The binder, an antibody Fv, covers a helical face and the positively charged N-terminal tail of the exodeoxyribonuclease 7 small subunit from Desulfobacteraceae. Every structure and binding effect described here is a computational prediction, with no experimental measurement behind it.

Target sequence: MPRKKTFESTLMQLEEIVRELESGTLTLEESIKKFETGMACSKYCLQTLDKTEKKITLLMKDSQGDLVEEPFNHES

Starting design: VH: EVQLLESGGGLVQPGGSLRLSCAASGLTLSNYDMTWVRQAPGKGLEWVSGIESDEGNTYYADSVKGRFTISRDNSKNTLYLQMNSLRAEDTAVYYCAKDNPIDFYIDYWGQGTLVTVSS VL: DIQMTQSPSSLSASVGDRVTITCRSSQGIDDYLAWYQQKPEKAPQSLIYAASNLQSGVPSRFSGSGSGTDFTLTISNLQPEDFATYYCQQVKMWPSTFGGGTKVEIK

Structure prediction before any mutation:
């Protein structure tokens, strides 16, 4: 059975990493490692949101017969 | 600081049962894939069981399937391994482990708890 | 399940040597391979993830390579603290199986 990333666990790890980086308690080496992990988490989350947006756009097109695109899915 | 602390190991007779606990601090257990890894004295690492963060699907090594049950109690932030029908070959140090959610390697290990199955 | 074959099971080497440890999977696992170092009486520690990425704090004399089914851990300029047992683990599939380990001993 293939292992799968989940959006929720990845987002929670990103939140923890941000908290740690903001705490001021990490050494330089620890901070670099945490930042790299946080970037990977952020990339996965953004990719997942992009896939979800495209899926919703397709579903809206099917239900209405017209293409409906919303550019609102900005990452914050 | 993330910490994983195993407990519940000890001496048990063949055919007996034992429940291992792993108390987590510094993380919310239910957000992550969690793993039990064991190591028999003088031997290598053996993956035993895992539980997914999402729907909590569980997986087992063939050597323990049907005898061991992994579970978690979110209110106590604790992972469990219920071990039934224990055999001499189950004698090992049992490690609780947290898997990295992106690359799936084990990024935090507990200190281990010893289980000895002997007459 | 994916079988992980690690070789050699043990080796003897001197300080300063270059050693190579191999790990082979029974199925393709892309780069979902981790390496761990374990010293006596201690829990393992993550050394390399995604086949080739060094964990923070791991000396650059360690390197990992490979993808698919064949993977290599290399230690150049072996140091006294590197005498330990090394394990690979595939992490693509459940169950996430380990290799049999390689004990690196002082000659």
């Amino acid at each position: 059975m293939p292992r799968k990333k989940t959006f929720e666990s990845t987002l929670m790890q990103l939140e923890e990493i941000v908290r740690e980086l903001e705490s001021g308690t990490l050494t330089l080496e620890e901070s670099i490692k945490k930042f790299e992990t946080g970037m990977a988490c952020s990339k996965y989350c953004l990719q997942t949101l992009d896939k979800t947006e495209k899926k919703i756009t397709l579903l809206m097109k099917d239900s209405q017969g017209d293409l409906v695109e919303e550019p609102f899915n900005h990452e914050s | 600081e993330v910490q994983l602390l195993e407990s519940g190991g000890g001496l048990v007779q063949p055919g007996g049962s034992l429940r291992l606990s792993c108390a987590a601090s510094g993380l919310t257990l239910s957000n992550y894939d969690m793993t039990w890894v064991r190591q028999a004295p003088g031997k290598g690492l053996e993956w035993v069981s895992g539980i997914e963060s999402d729907e909590g699907n569980t997986y087992y090594a063939d050597s323990v399937k049907g005898r061991f049950t992994i579970s978690r109690d979110n209110s106590k932030n604790t992972l469990y391994l219920q071990m039934n029908s224990l055999r001499a070959e189950d004698t090992a140090v049992y490690y609780c482990a947290k898997d990295n959610p992106i690359d799936f390697y084990i990024d935090y290990w507990g200190q281990g708890t010893l289980v000895t199955v002997s007459s | 399940d994916i079988q992980m074959t690690q070789s050699p099971s043990s080796l003897s080497a001197s300080v300063g040597d270059r050693v190579t440890i191999t790990c082979r999977s029974s199925q393709g696992i892309d780069d979902y391979l981790a390496w761990y170092q374990q010293k006596p009486e201690k829990a393992p520690q993550s050394l390399i993830y995604a086949a080739s990425n060094l964990q923070s704090g791991v000396p650059s004399r360690f390197s990992g390579s490979g993808s698919g089914t064949d993977f290599t851990l290399t230690i150049s300029n072996l140091q006294p603290e590197d005498f330990a047992t090394y394990y690979c683990q595939q992490v693509k599939m459940w169950p996430s199986t380990f290799g049999g380990g390689t004990k690196v001993e002082i000659k």

Residues are numbered sequentially along each chain, not by an antibody scheme. At the start, heavy D33 and D99 form salt bridges with target R3, while heavy CDR-H3 lies against both the tail and the helices.

The first variant combines heavy Y105G, light Y32W and light S96D. The model predicts impaired binding. No reliable pose emerges, so the new contacts are unknown. Light S96 hydrogen-bonds to target R3, whereas heavy Y105 and light Y32 make little or no contact. Aspartate might seem a natural partner for arginine, but it could crowd a site that already has acidic partners. Any of the swaps may be responsible.

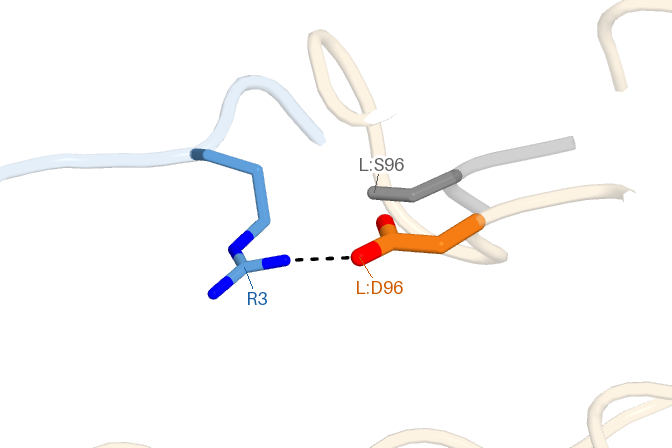
Light S96D beside target R3, with the old side chain gray, the new one orange and target residues blue. Here and below, any dashes link polar atoms that lie close in one sampled model; the description keeps to bonds found in a majority of the models.

With heavy F104Y alone, the binder should bind less avidly than the starting design, still the best so far. The phenylalanine in CDR-H3 rests against target R3, K4 and K5. Tyrosine adds only a hydroxyl, yet the model cannot place this variant with confidence. Perhaps the polar group finds no partner in this arrangement.

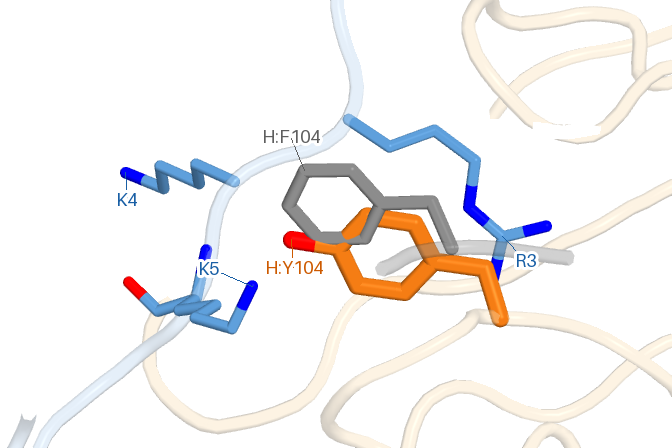
Heavy F104Y with target R3, K4 and K5.

Under heavy G26S, heavy F104Y and light S96G, predicted binding is impaired, and the pose is uncertain. Heavy G26 only grazes target E16, but glycine at light 96 removes the hydroxyl that bonds to target R3. Since F104Y is already unfavorable alone, the cost of the other swaps is unclear.

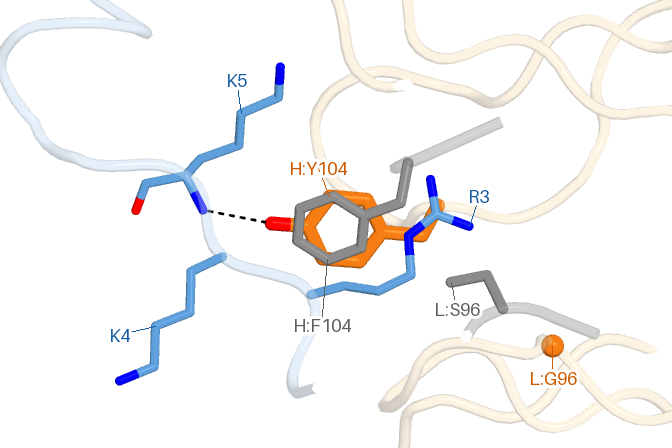
Heavy F104Y and light S96G near target R3, K4 and K5.

For heavy T28S, Y59W and F104I, the computed result is weaker binding, with no dependable pose. Heavy T28 hardly reaches target E16, and heavy Y59 lies against target M1. Isoleucine at heavy 104 replaces a flat ring with a branched chain that may fit the tail less well, though its effect is not isolated.

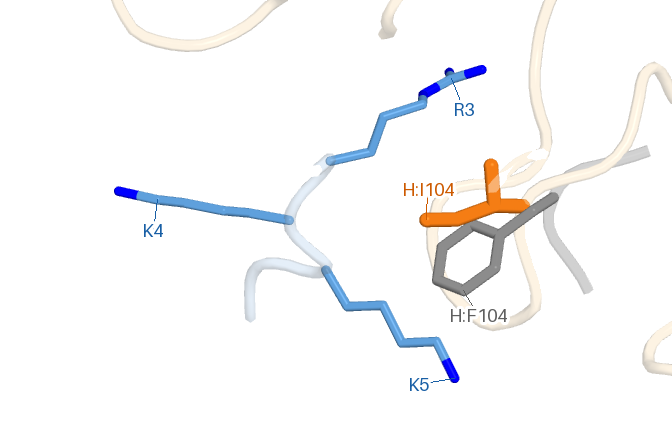
Heavy F104I alongside target R3, K4 and K5.

The binder with heavy I102L should bind more avidly than the best design so far. Isoleucine at this CDR-H3 position touches target K5, T10, C41 and Y44 and makes a backbone hydrogen bond to K5. Leucine gives up the K5 contacts, keeps the others and adds target A40. Branching farther from the backbone probably suits this largely nonpolar patch on the helices. The swap is carried forward.

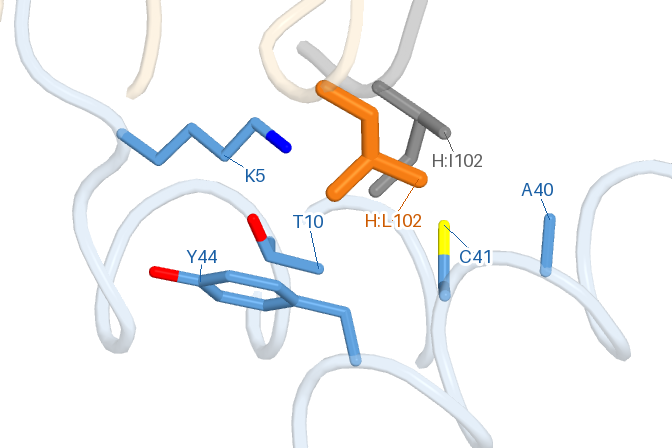
Heavy I102L among target K5, T10, A40, C41 and Y44.

With heavy F104D, light S56E and light K92L, modelled binding is severely impaired. Light S56 contacts target K33, and light K92 pairs backbone to backbone with target R3. The added acids look complementary to the target's lysines, but no credible pose results. Losing the ring at heavy 104 may outweigh any attraction, although the other swaps could contribute.

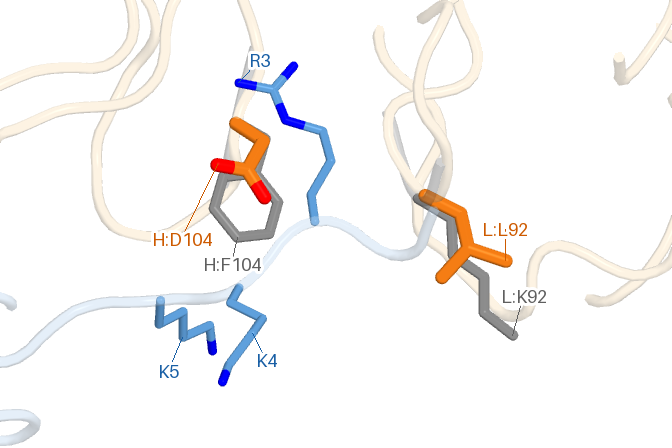
Heavy F104D and light K92L, laid onto the earlier design's pose, with target R3, K4 and K5.

Heavy F104Y is next applied to the design carrying heavy L102. The model predicts far weaker binding. The phenylalanine's packing on target R3, K4 and K5 again gives way to an unresolved pose, so the leucine does not make the hydroxyl acceptable.

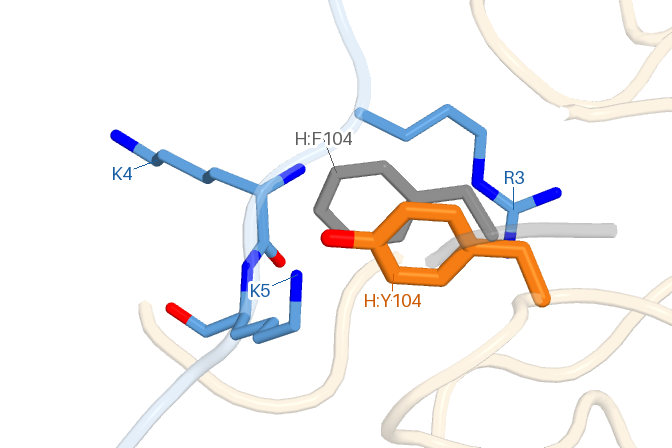
Heavy F104Y next to target R3, K4 and K5.

A binder with heavy D99N and F104L should bind much less avidly than the best design so far. Both original residues lie against target R3. Asparagine lacks the charge needed for the salt bridge, and leucine offers no aromatic face. Either loss could loosen the tail, but without a trustworthy pose this remains an inference.

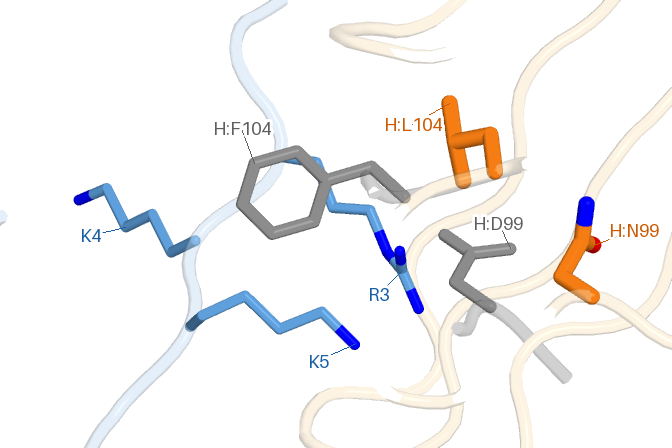
Heavy D99N and F104L around target R3, K4 and K5.

Under heavy D33Y, binding is predicted to be impaired. This lone swap in CDR-H1 puts a bulky, neutral ring in place of a salt-bridge partner of target R3, and the model finds no convincing pose. The arginine appears to need a compact acid here.

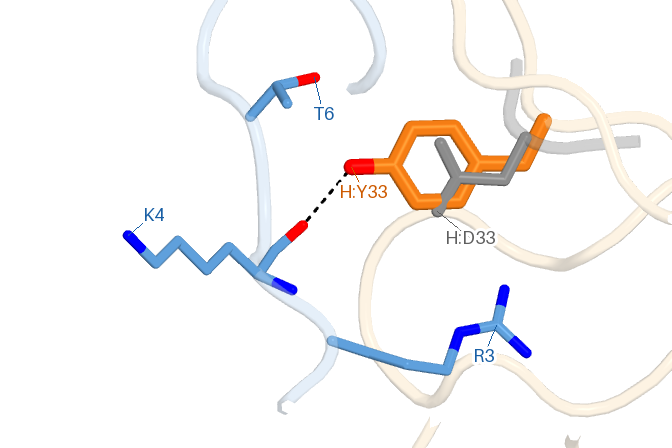
Heavy D33Y near target R3, K4 and T6.

For heavy G26V with light S56Y, the model predicts essentially unaltered binding. Where glycine brushes target E16, valine rests on target E20. In light CDR-L2, tyrosine extends the serine's contact with target K33 to I32 and E36. More contact does not necessarily bring a gain, and the contacts do not show why. The pair is set aside.

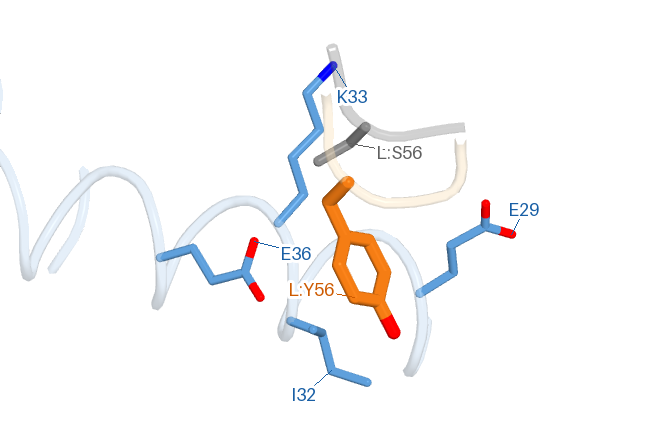
Light S56Y with target E29, I32, K33 and E36.

With heavy P101I and L102I, the binder should bind less avidly than the best design so far. The proline sits against target S9 and Q13, and its ring may help shape CDR-H3. The second swap undoes the favorable leucine, so the proline's own importance is uncertain. No firm pose is available to separate them.

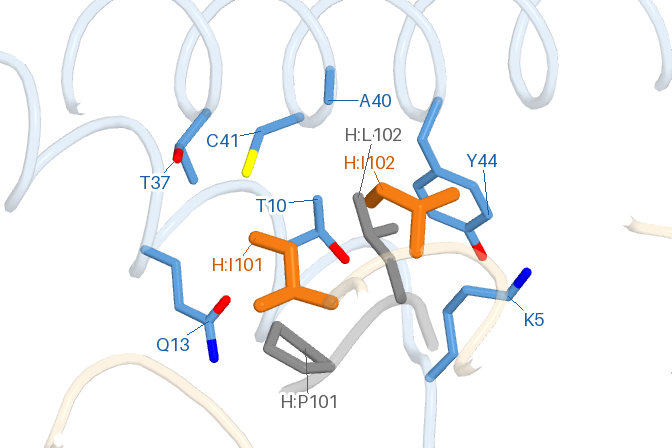
Heavy P101I and L102I amid target K5, T10, Q13, T37, A40, C41 and Y44.

Under heavy N31S and light S56Y, predicted binding is improved. Heavy 31, in CDR-H1, leaves target M12 to pack on E16 and make a backbone hydrogen bond to Q13. Light Y56 spreads across target E29, I32 and K33, where a broad ring can cover the nonpolar parts of the side chains.

The pose also shifts. Heavy T28 now hydrogen-bonds to target E16 in place of heavy Y32, and heavy E1 pairs with the backbone of target T25. Heavy D99 and F104 lose packing on target R3 and K4, respectively. The smaller serine may let CDR-H1 settle against the helix, but neither swap can take sole credit. Both are kept.

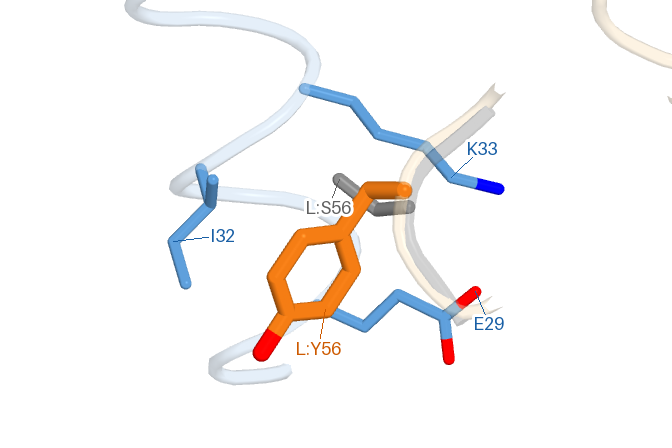
Light S56Y against target E29, I32 and K33, with the old binder laid onto the new pose.

For heavy G26V, N57D and F104Y, the model predicts improved binding. Valine turns a glancing contact with target E20 into packing and adds a backbone hydrogen bond to target R19. Heavy 57, in CDR-H2, has no lasting contact before or after. Heavy Y104 stays on target R3 and trades packing on K5 for a hydrogen bond to the backbone of K4.

The gain comes even though heavy K98 approaches the like-charged target K34 and light Y32 loses packing on target K5. The shifted pose may offer the hydroxyl a partner it lacked earlier, though the tyrosine's own contribution is unknown. All three swaps are carried forward.

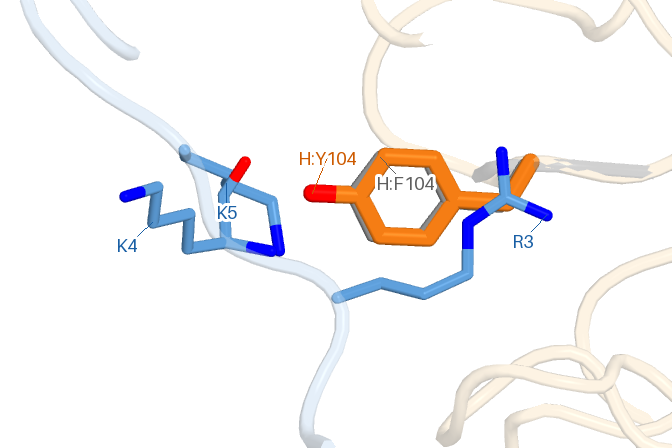
Heavy F104Y beside target R3, K4 and K5.

The binder with heavy S31L and Y104L should bind far less avidly than the best design so far, and it has no settled pose. Leucine may be too large where serine nestles against target Q13 and E16. At heavy 104, it removes both the ring on target R3 and the hydroxyl available to the K4 backbone. Either could explain the drop.

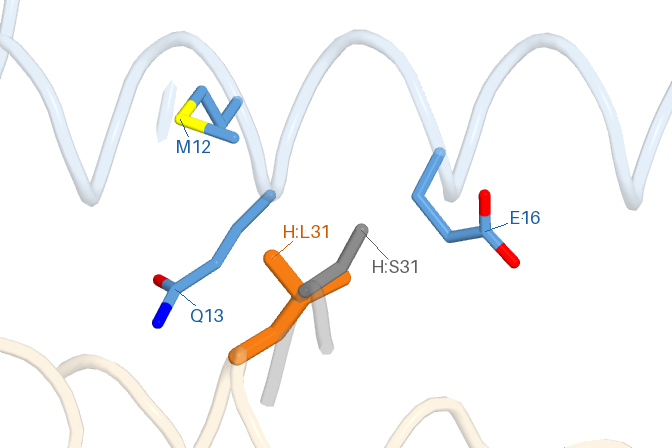
Heavy S31L facing target M12, Q13 and E16.

Under heavy Y32S and D54L, computed binding is greatly impaired. Heavy Y32 packs on target E16 and E20 and hydrogen-bonds to E20, whereas serine makes no stable contact. Leucine at heavy 54 keeps target M12 and adds S9, while light Y32 loses a hydrogen bond to target K5. The missing heavy tyrosine is a plausible cause, but it is not tested alone.

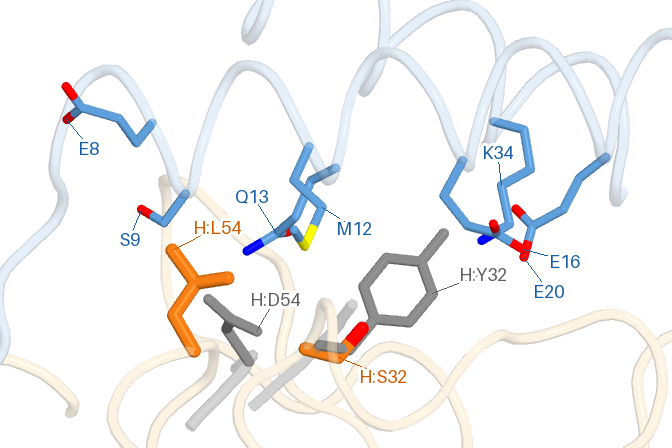
Heavy Y32S and D54L with target E8, S9, M12, Q13, E16, E20 and K34.

The best design overall carries heavy G26V, N31S, N57D, I102L and F104Y with light S56Y. It is predicted to bind far better than the start, with a confidently modelled interface.

Final design: VH: EVQLLESGGGLVQPGGSLRLSCAASVLTLSSYDMTWVRQAPGKGLEWVSGIESDEGDTYYADSVKGRFTISRDNSKNTLYLQMNSLRAEDTAVYYCAKDNPLDYYIDYWGQGTLVTVSS VL: DIQMTQSPSSLSASVGDRVTITCRSSQGIDDYLAWYQQKPEKAPQSLIYAASNLQYGVPSRFSGSGSGTDFTLTISNLQPEDFATYYCQQVKMWPSTFGGGTKVEIK

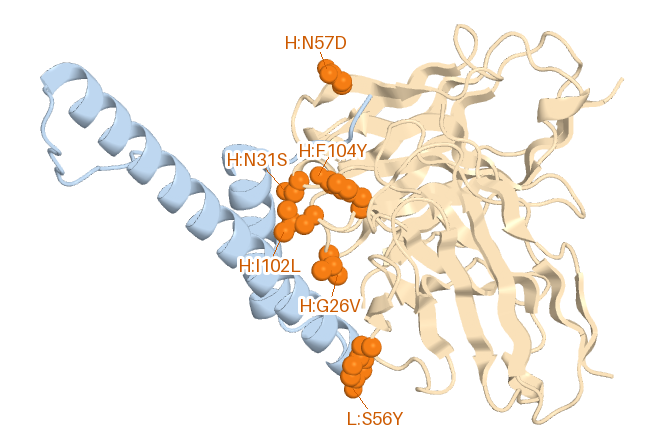
The whole final complex, with the target pale blue, the binder pale orange and side chains that differ from the start as orange spheres.

The predictions favor a binder that holds the target's tail and helices together. Target R3 is best served by acids at heavy 33 and 99, serine at light 96 and an aromatic ring at heavy 104, with light 92 and 94 pairing along the tail's backbone. Tyrosine at heavy 104 appears acceptable only alongside the later swaps.

On the helices, the clearest preference is for leucine over isoleucine at heavy 102, against target A40, C41 and Y44. The favored combination also has a small serine at heavy 31, tyrosine at heavy 32 and valine at heavy 26 along target Q13 to E20, plus tyrosine at light 56 over target E29, I32 and K33.

The predictions argue against removing the partners of target R3, losing the ring at heavy 104 or heavy 32, enlarging heavy 31 to leucine, or adding acids merely because the tail is basic. Most of these warnings come from combined swaps, so they are less certain than the single-swap results.